# Minibinder mutations at an aromatic loop of a PX domain protein

A phenylalanine, paired with a second one in a loop rich in lysine and arginine, marks this site on a PX domain-containing protein from Percomorphaceae. The binder is an 87-residue helical miniprotein. All structures and binding effects described here are computed, not measured.

Target: ETPPVSLKMVGYEVLHKRSKFTVYKILVKGHQRDSWVIFRRYSDFYKLRDELRELFPSLGVTLPPKRFFKDNYEKKFLDGRRLGLQTFLQNVTSHQDAVSSEAVQNFLCAVGRLSPFDSLEESRAVCETLEDSNHHLQMELLDNQREIDTLKKKLEEKENHIRLLVKKL

Starting binder: MEELIDELLSAYKAFAKKVEADPEDSSILENLLRNPEISSKEKLDSFAMMIINARDDPDGVDIDELFRKVKRLMQRIGIKLIERDAQ

Structure prediction before any mutation:
Amino acid sequence: ETPPVSLKMVGYEVLHKRSKFTVYKILVKGHQRDSWVIFRRYSDFYKLRDELRELFPSLGVTLPPKRFFKDNYEKKFLDGRRLGLQTFLQNVTSHQDAVSSEAVQNFLCAVGRLSPFDSLEESRAVCETLEDSNHHLQMELLDNQREIDTLKKKLEEKENHIRLLVKKL
Amino acid sequence: MEELIDELLSAYKAFAKKVEADPEDSSILENLLRNPEISSKEKLDSFAMMIINARDDPDGVDIDELFRKVKRLMQRIGIKLIERDAQ
């Protein structure tokens, strides 16, 4: 399969259903305008890192460390971990053999794939979060379009004002 | 109690090295166990937090022999804290 052009961490969601866990959103950009979003847990990154260390021992990929005795749902912590995961993905993308490996291709498998060992409830919760995120993005697009329309009206008003000023000459 | 605390700290350090945990955690755990100003409730809440955070890394952590030893030692200390407070 063709390796992606870029991987970008675009956010995270803390799921609160029957158990609490965080999923990270990754925008995968493929070739020829192909792009999709996947959702992965910190443990999915950890598994990928272990696979890559086995396949490419010289690749010095690191992850933000596991943390056990503090609240791992604080915004400051989640933001910091997200940045460390972004760095990990950048390092993987920069290594041509790693990014083409079956390990990375499986990790990037489309359409919000979770580990096959996730519970049905976790899978359902991730699907609900994907739908909520899609709705949120659609609302953001609508808000941006409204702002564009507002700016177009303001530009037209300024253009008309300039025409009036020119006319005074 | 001191002997159990020493065993827990040793077991946690071995586990933390294996999973590449944040080095600060060992210091946090040692302060939690040895600081007399920290309540039994706070100690027990922190043990529960560790177990919960370990589930966020599911591939093998819950079944890891080092983790089981850490969990068992935390449970034994927890029981002693409950017994002490019931006096």
């Amino acid at each position: 399969e063709t390796p992606p052009v870029s991987l970008k961490m675009v956010g995270y969601e803390v799921l609160h259903k029957r158990s609490k866990f965080t999923v990270y959103k990754i925008l995968v950009k493929g070739h020829q305008r192909d792009s999709w979003v996947i959702f992965r847990r910190y443990s999915d990154f950890y598994k990928l890192r272990d696979e890559l260390r086995e396949l490419f021992p010289s690749l010095g990929v690191t992850l933000p460390p596991k943390r056990f005795f503090k609240d791992n749902y604080e915004k400051k912590f989640l933001d910091g971990r997200r940045l460390g995961l972004q760095t990990f993905l950048q390092n993987v993308t920069s290594h041509q053999d790693a990014v083409s490996s079956e390990a990375v291709q499986n990790f990037l498998c489309a359409v919000g794939r979770l580990s096959p060992f996730d519970s049905l409830e976790e899978s359902r919760a991730v699907c609900e979060t994907l739908e909520d995120s899609n709705h949120h993005l659609q609302m953001e697009l609508l808000d941006n379009q409204r702002e564009i329309d507002t700016l177009k009206k303001k530009l037209e008003e300024k253009e008309n004002h300039i025409r009036l000023l020119v006319k005074k000459l | 109690m001191e002997e159990l605390i020493d065993e827990l700290l040793s077991a946690y350090k071995a586990f933390a090295k294996k999973v590449e945990a944040d080095p600060e955690d060992s210091s946090i755990l040692e302060n939690l166990l040895r600081n007399p100003e920290i309540s039994s409730k706070e100690k027990l809440d922190s043990f529960a937090m560790m177990i919960i955070n370990a589930r966020d890394d599911p591939d093998g952590v819950d079944i890891d022999e080092l983790f089981r030893k850490v969990k068992r030692l935390m449970q034994r200390i927890g029981i002693k804290l409950i017994e002490r407070d019931a006096q």

Each step mutates the baseline, the best binder so far, which is initially the starting sequence.

## The aromatic pair and its charged flank

Step 1 makes F15→Y in binder helix 1, where the phenylalanine rests against target F68. The calculation strongly disfavors it. No reliable pose emerges, perhaps because the added hydroxyl fits poorly in a nonpolar contact.

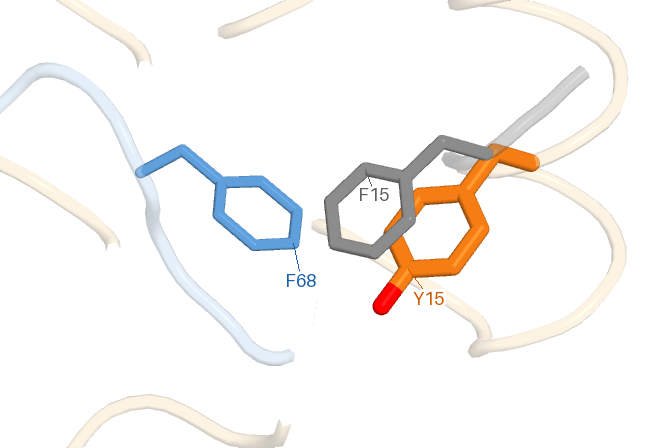
F15→Y beside target F68, with the old side chain gray, the new one orange and target residues blue. Dashes in these pictures mark polar contacts in a single prediction; the discussion ignores those that don't recur across predictions.

Step 2, E20→K, replaces a loop glutamate that forms salt bridges with target R49 and R53. The mutation is predicted to be very harmful. The binder cannot be placed confidently, plausibly because lysine turns attraction into repulsion.

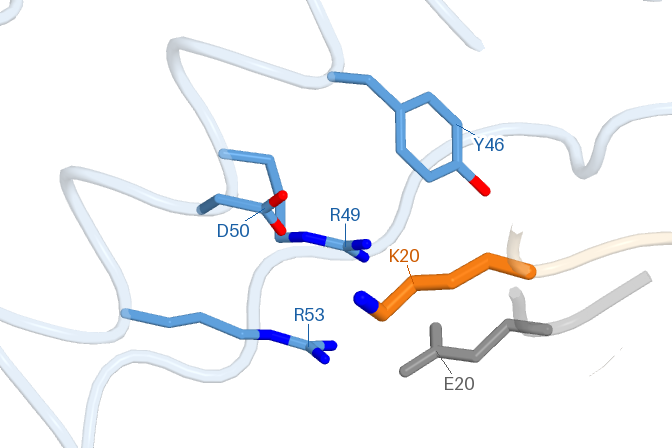
E20→K with target Y46, R49, D50 and R53.

In step 3, Y12→R alters a helix 1 residue lying against target F69. A much weaker binder is expected. The pose is uncertain, and a flexible cation probably substitutes poorly for a ring beside this basic loop.

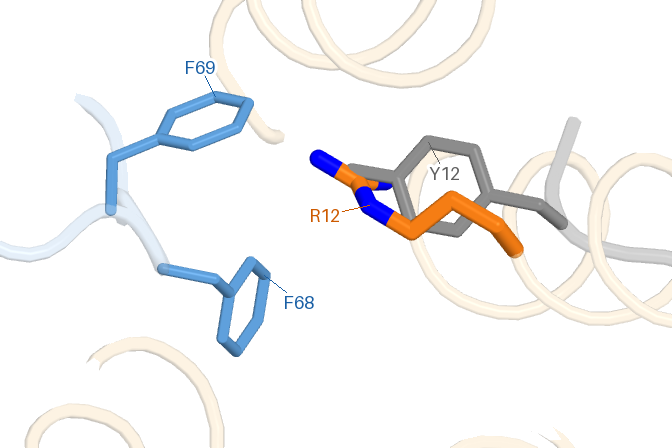
Y12→R with target F68 and F69.

Step 4 combines E20→Q/N53→R. Binder E20 pairs with the two arginines, while N53, in helix 3, touches target F68 and hydrogen-bonds to the backbone of F68 and K70. The calculation strongly disfavors the pair, yielding no dependable complex. Either the lost negative charge or the bulky new cation could be responsible.

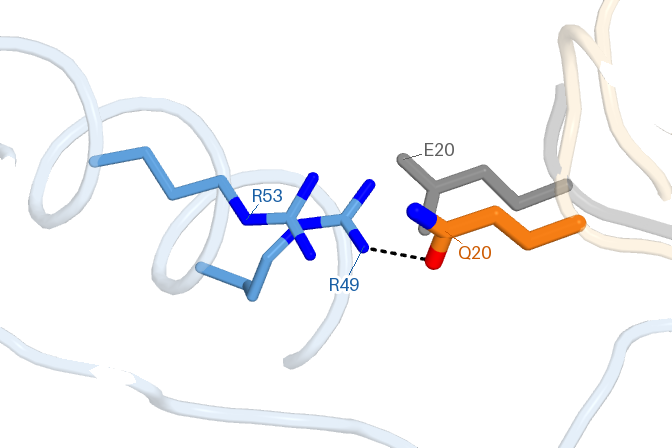
E20→Q with target R49 and R53.

Step 5 is V19→N. This helix 1 valine contacts target K66 and F68, and its backbone hydrogen-bonds to Y46. The modelled interaction gets much weaker, with no trustworthy pose. A polar amide may be costly to bury against F68.

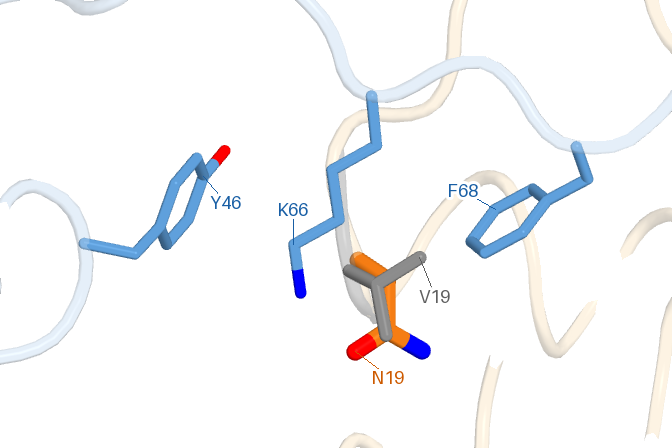
V19→N with target Y46, K66 and F68.

## Contacts along the basic loop

Step 6, I28→A, shortens a helix 2 side chain that leans on target K70. It is predicted to be harmful. Alanine makes no steady contact, and although binder M74 reaches target F69, the E24 salt bridge to K70 and the M49 contact with F69 disappear. Isoleucine may help hold this edge together.

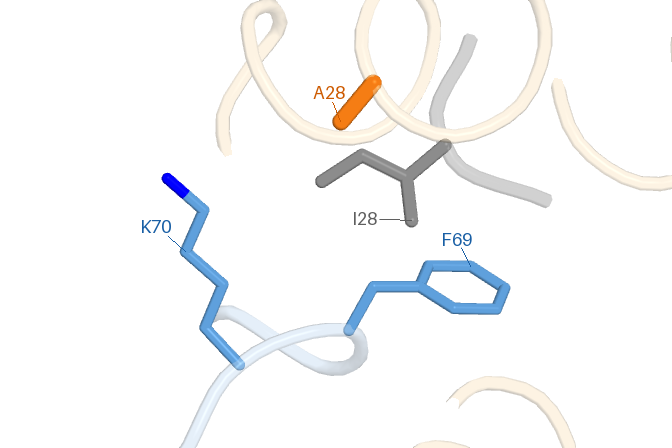
I28→A with target F69 and K70.

In step 7, A21→D changes a loop alanine touching target F68. The result is expected to be a far weaker binder. No convincing pose is found; despite the nearby positive charges, a carboxylate probably sits badly against the ring.

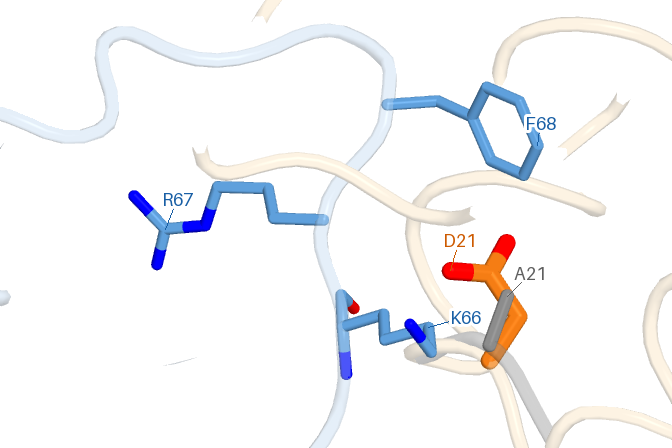
A21→D with target K66, R67 and F68.

Step 8 introduces E24→T/M49→S. In helix 2, E24 forms a salt bridge with target K70; in helix 3, M49 lies across target F69, K70 and D71. The calculation strongly disfavors the combination. Placement becomes unreliable, possibly through loss of the ion pair, the nonpolar cover or both.

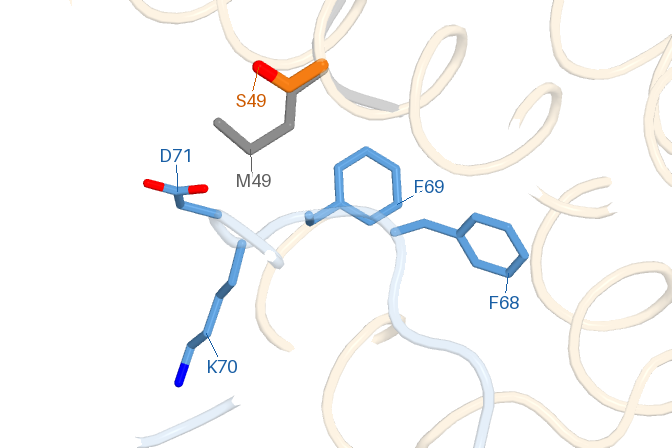
M49→S with target F68, F69, K70 and D71, the variant laid onto the earlier pose.

## The periphery and the end of helix 1

Step 9, A48→E, concerns a helix 3 position without steady target contact. The modelled interaction gets stronger, and the mutation enters the baseline. Glutamate makes no steady contact either, and binder D57 loses its contact with target K66. Longer-range attraction to the basic site is possible, but the contacts do not explain the gain.

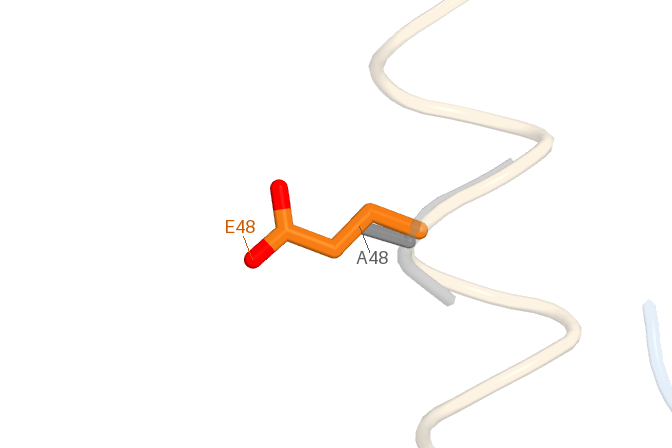
A48→E, with no target residue close enough to draw.

Step 10 makes I82→A in helix 4, also outside the interface. It is predicted to be harmless but no improvement, so the baseline keeps isoleucine. Alanine likewise stays clear of the target, and the loss of binder D25's contact with target R67 appears to matter little.

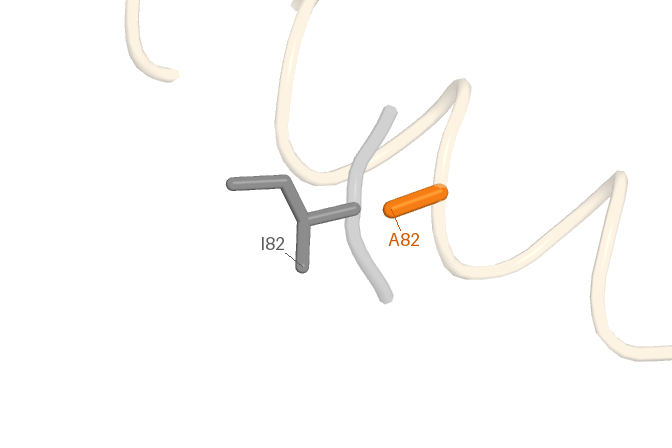
I82→A, with no target residue in range.

Step 11, V19→A, revisits the valine beside target Y46, K66 and F68. The calculation favors it, and it joins A48→E in the baseline. The backbone of A19 now hydrogen-bonds to target K66 instead of Y46, and binder E20 adds a backbone bond to K66. A smaller side chain may let the main chains approach without the polarity that asparagine brings.

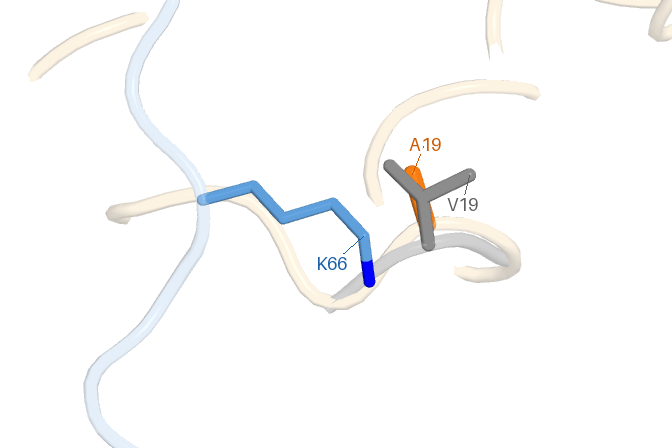
V19→A with target K66, the old binder laid onto the new pose.

Step 12 makes I52→E at a helix 3 residue with no regular target partner. A weaker binder is expected. The glutamate finds no partner either. Binder A19 returns to bonding with target Y46, and M50 and M74 gain contacts with the aromatic pair, but both new bonds to K66 and the I28 contact with K70 vanish. The cost thus seems indirect.

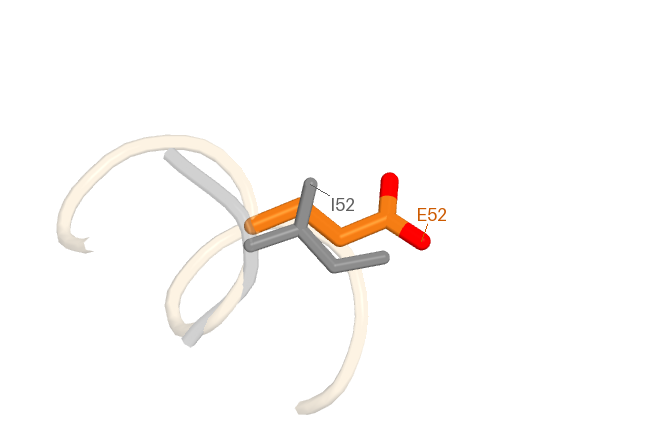
I52→E, with no target residue near enough to show.

Step 13 tests E42→S/I52→E, both at helix 3 positions lacking steady target contact. The pair is predicted to be very harmful. Neither new residue engages the target; binder D59 gains a salt bridge to target K47, while P58 leaves K66. Comparison with step 12 suggests that serine adds to the penalty, for reasons the contacts leave unclear.

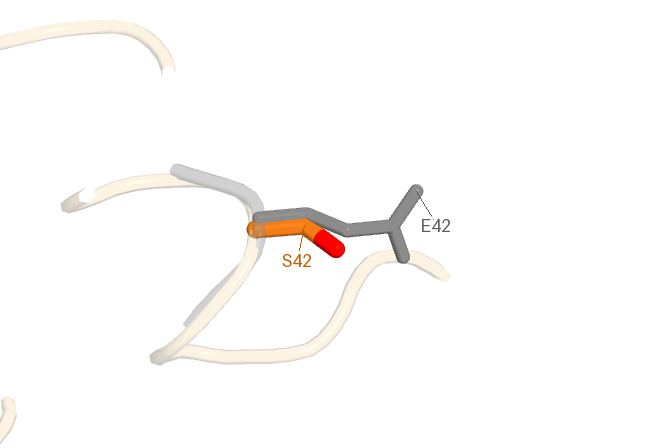
E42→S, with no target residue close enough to draw.

In step 14, K41→E reverses a helix 3 charge that has no steady target partner. The modelled interaction gets weaker. Contacts are unchanged and offer no explanation, but added negative charge is evidently not always favored.

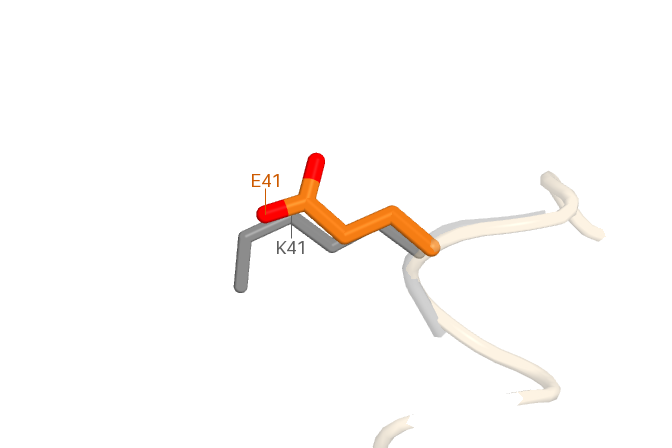
K41→E, with no target residue in range.

## The helix 3 edge and the aromatic pair

Step 15 combines D25→W/D56→N. Binder D25, in helix 2, touches target R67 and F69 and hydrogen-bonds to the F68 backbone. D56, in helix 3, touches target S19 and makes a backbone hydrogen bond to R41. The calculation strongly disfavors the pair, and no pose is credible. Tryptophan may crowd the loop, and two negative charges are lost, but these effects cannot be separated.

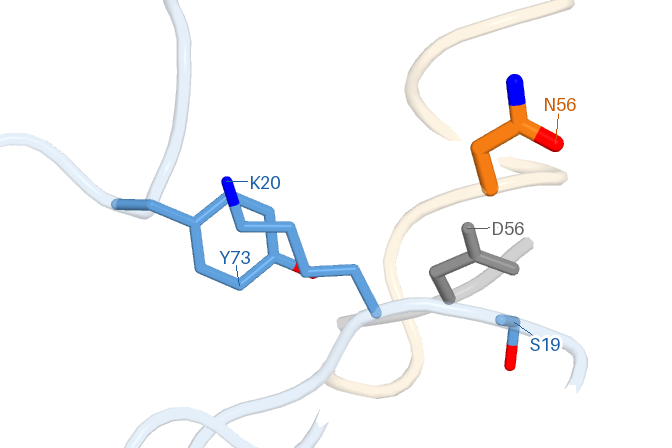
D56→N with target S19, K20 and Y73.

Step 16, Y12→F, removes the hydroxyl from the binder ring that meets target F69. A much weaker binder is expected. The ring still touches F69, but the pose shifts: binder A21 and D25 gain loop contacts, while M49, P58 and V61 lose theirs with target F69, K66 and F68, respectively. The hydroxyl may help set the binder's position, though it shows no hydrogen bond to the target.

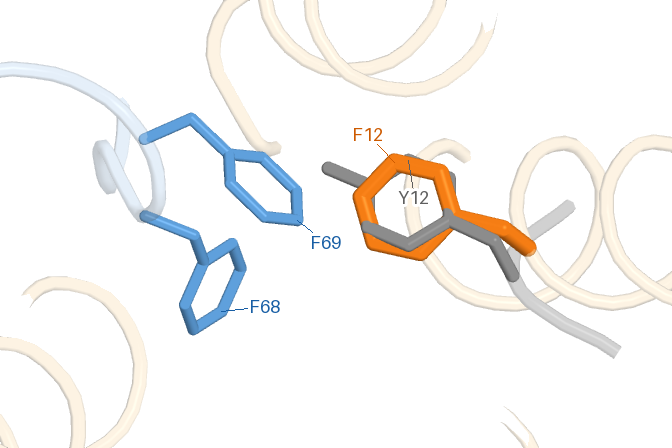
Y12→F with target F68 and F69.

Step 17 makes I52→E/P58→Y. Binder I52 has no steady target contact, and P58, in the loop after helix 3, touches target Y42 and K66. The pair is predicted to be helpful and is carried into the baseline. E52 only grazes target Y73, and Y58 rests on K66. Binder Y12 gains contact with target F68, N53 with N72, and the R55 backbone with R41, while D25 leaves R67 and V61 leaves F68. Since I52→E alone is disfavored, tyrosine probably makes the difference, perhaps by reseating this edge, although it is never tested alone.

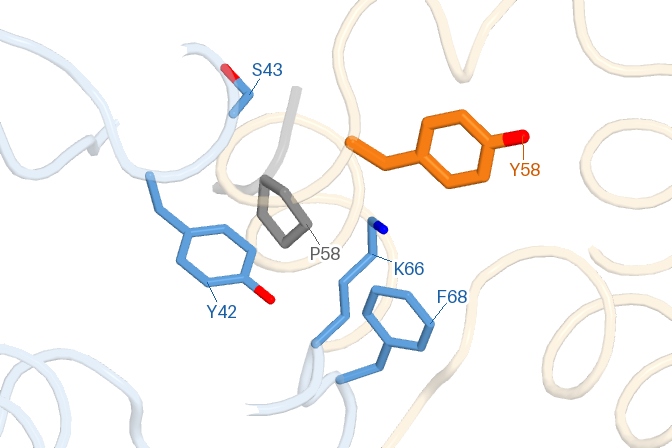
P58→Y with target Y42, S43, K66 and F68.

Step 18 is Y12→F/E24→D. Binder Y12 now touches both target phenylalanines, and E24 pairs with target K70. The modelled interaction gets much weaker. Both new residues keep those partners and a few contacts form elsewhere, but binder A19 loses F68, and M49 loses F69 and K70. Y12→F could suffice, given step 16, so the effect of the shorter acid is unresolved.

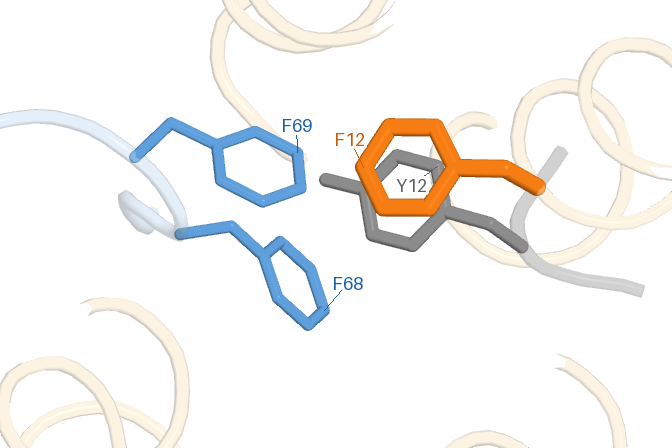
Y12→F with target F68 and F69.

## What the site asks of a binder

The best design comes from step 17 and carries V19→A/A48→E/I52→E/P58→Y. It is expected to be a much stronger binder than the start, and its interface is modelled with confidence.

Final binder: MEELIDELLSAYKAFAKKAEADPEDSSILENLLRNPEISSKEKLDSFEMMIENARDDYDGVDIDELFRKVKRLMQRIGIKLIERDAQ

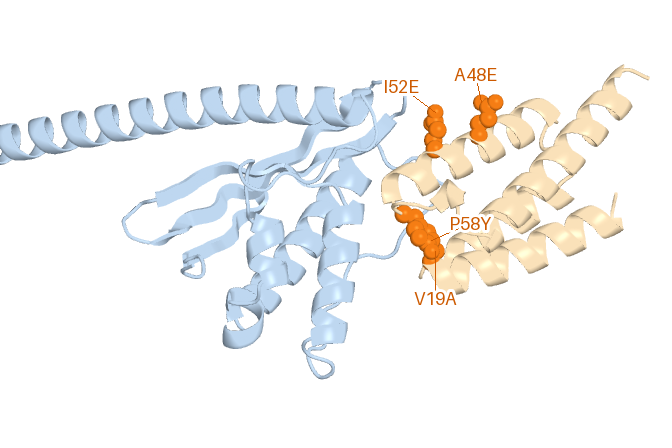
The final complex, with the target pale blue, the binder pale orange and side chains differing from the start as orange spheres.

The predictions favor a largely nonpolar cradle for target F68 and F69, built from binder Y12, F15, A19, A21, I28, L29, M49, M50 and A54. They prefer tyrosine at 12, phenylalanine at 15, alanine at 19 and 21, and isoleucine over alanine at 28. Binder D25 and N53, with the backbones of A19 and D22, supply hydrogen bonds to the target loop.

Around this core, the favored design pairs acids with target cations: E20 with R49, E24 with K70, D56 with R41 and D57 with R81. It also places tyrosine at 58 against target K66, alongside glutamate at 52, and has glutamate at peripheral position 48.

The calculations argue against added polarity beside F68, positive charge at binder positions 12 or 20, and removal of the Y12 hydroxyl. Acids added indiscriminately are also best avoided, since K41→E and I52→E are each disfavored on their own.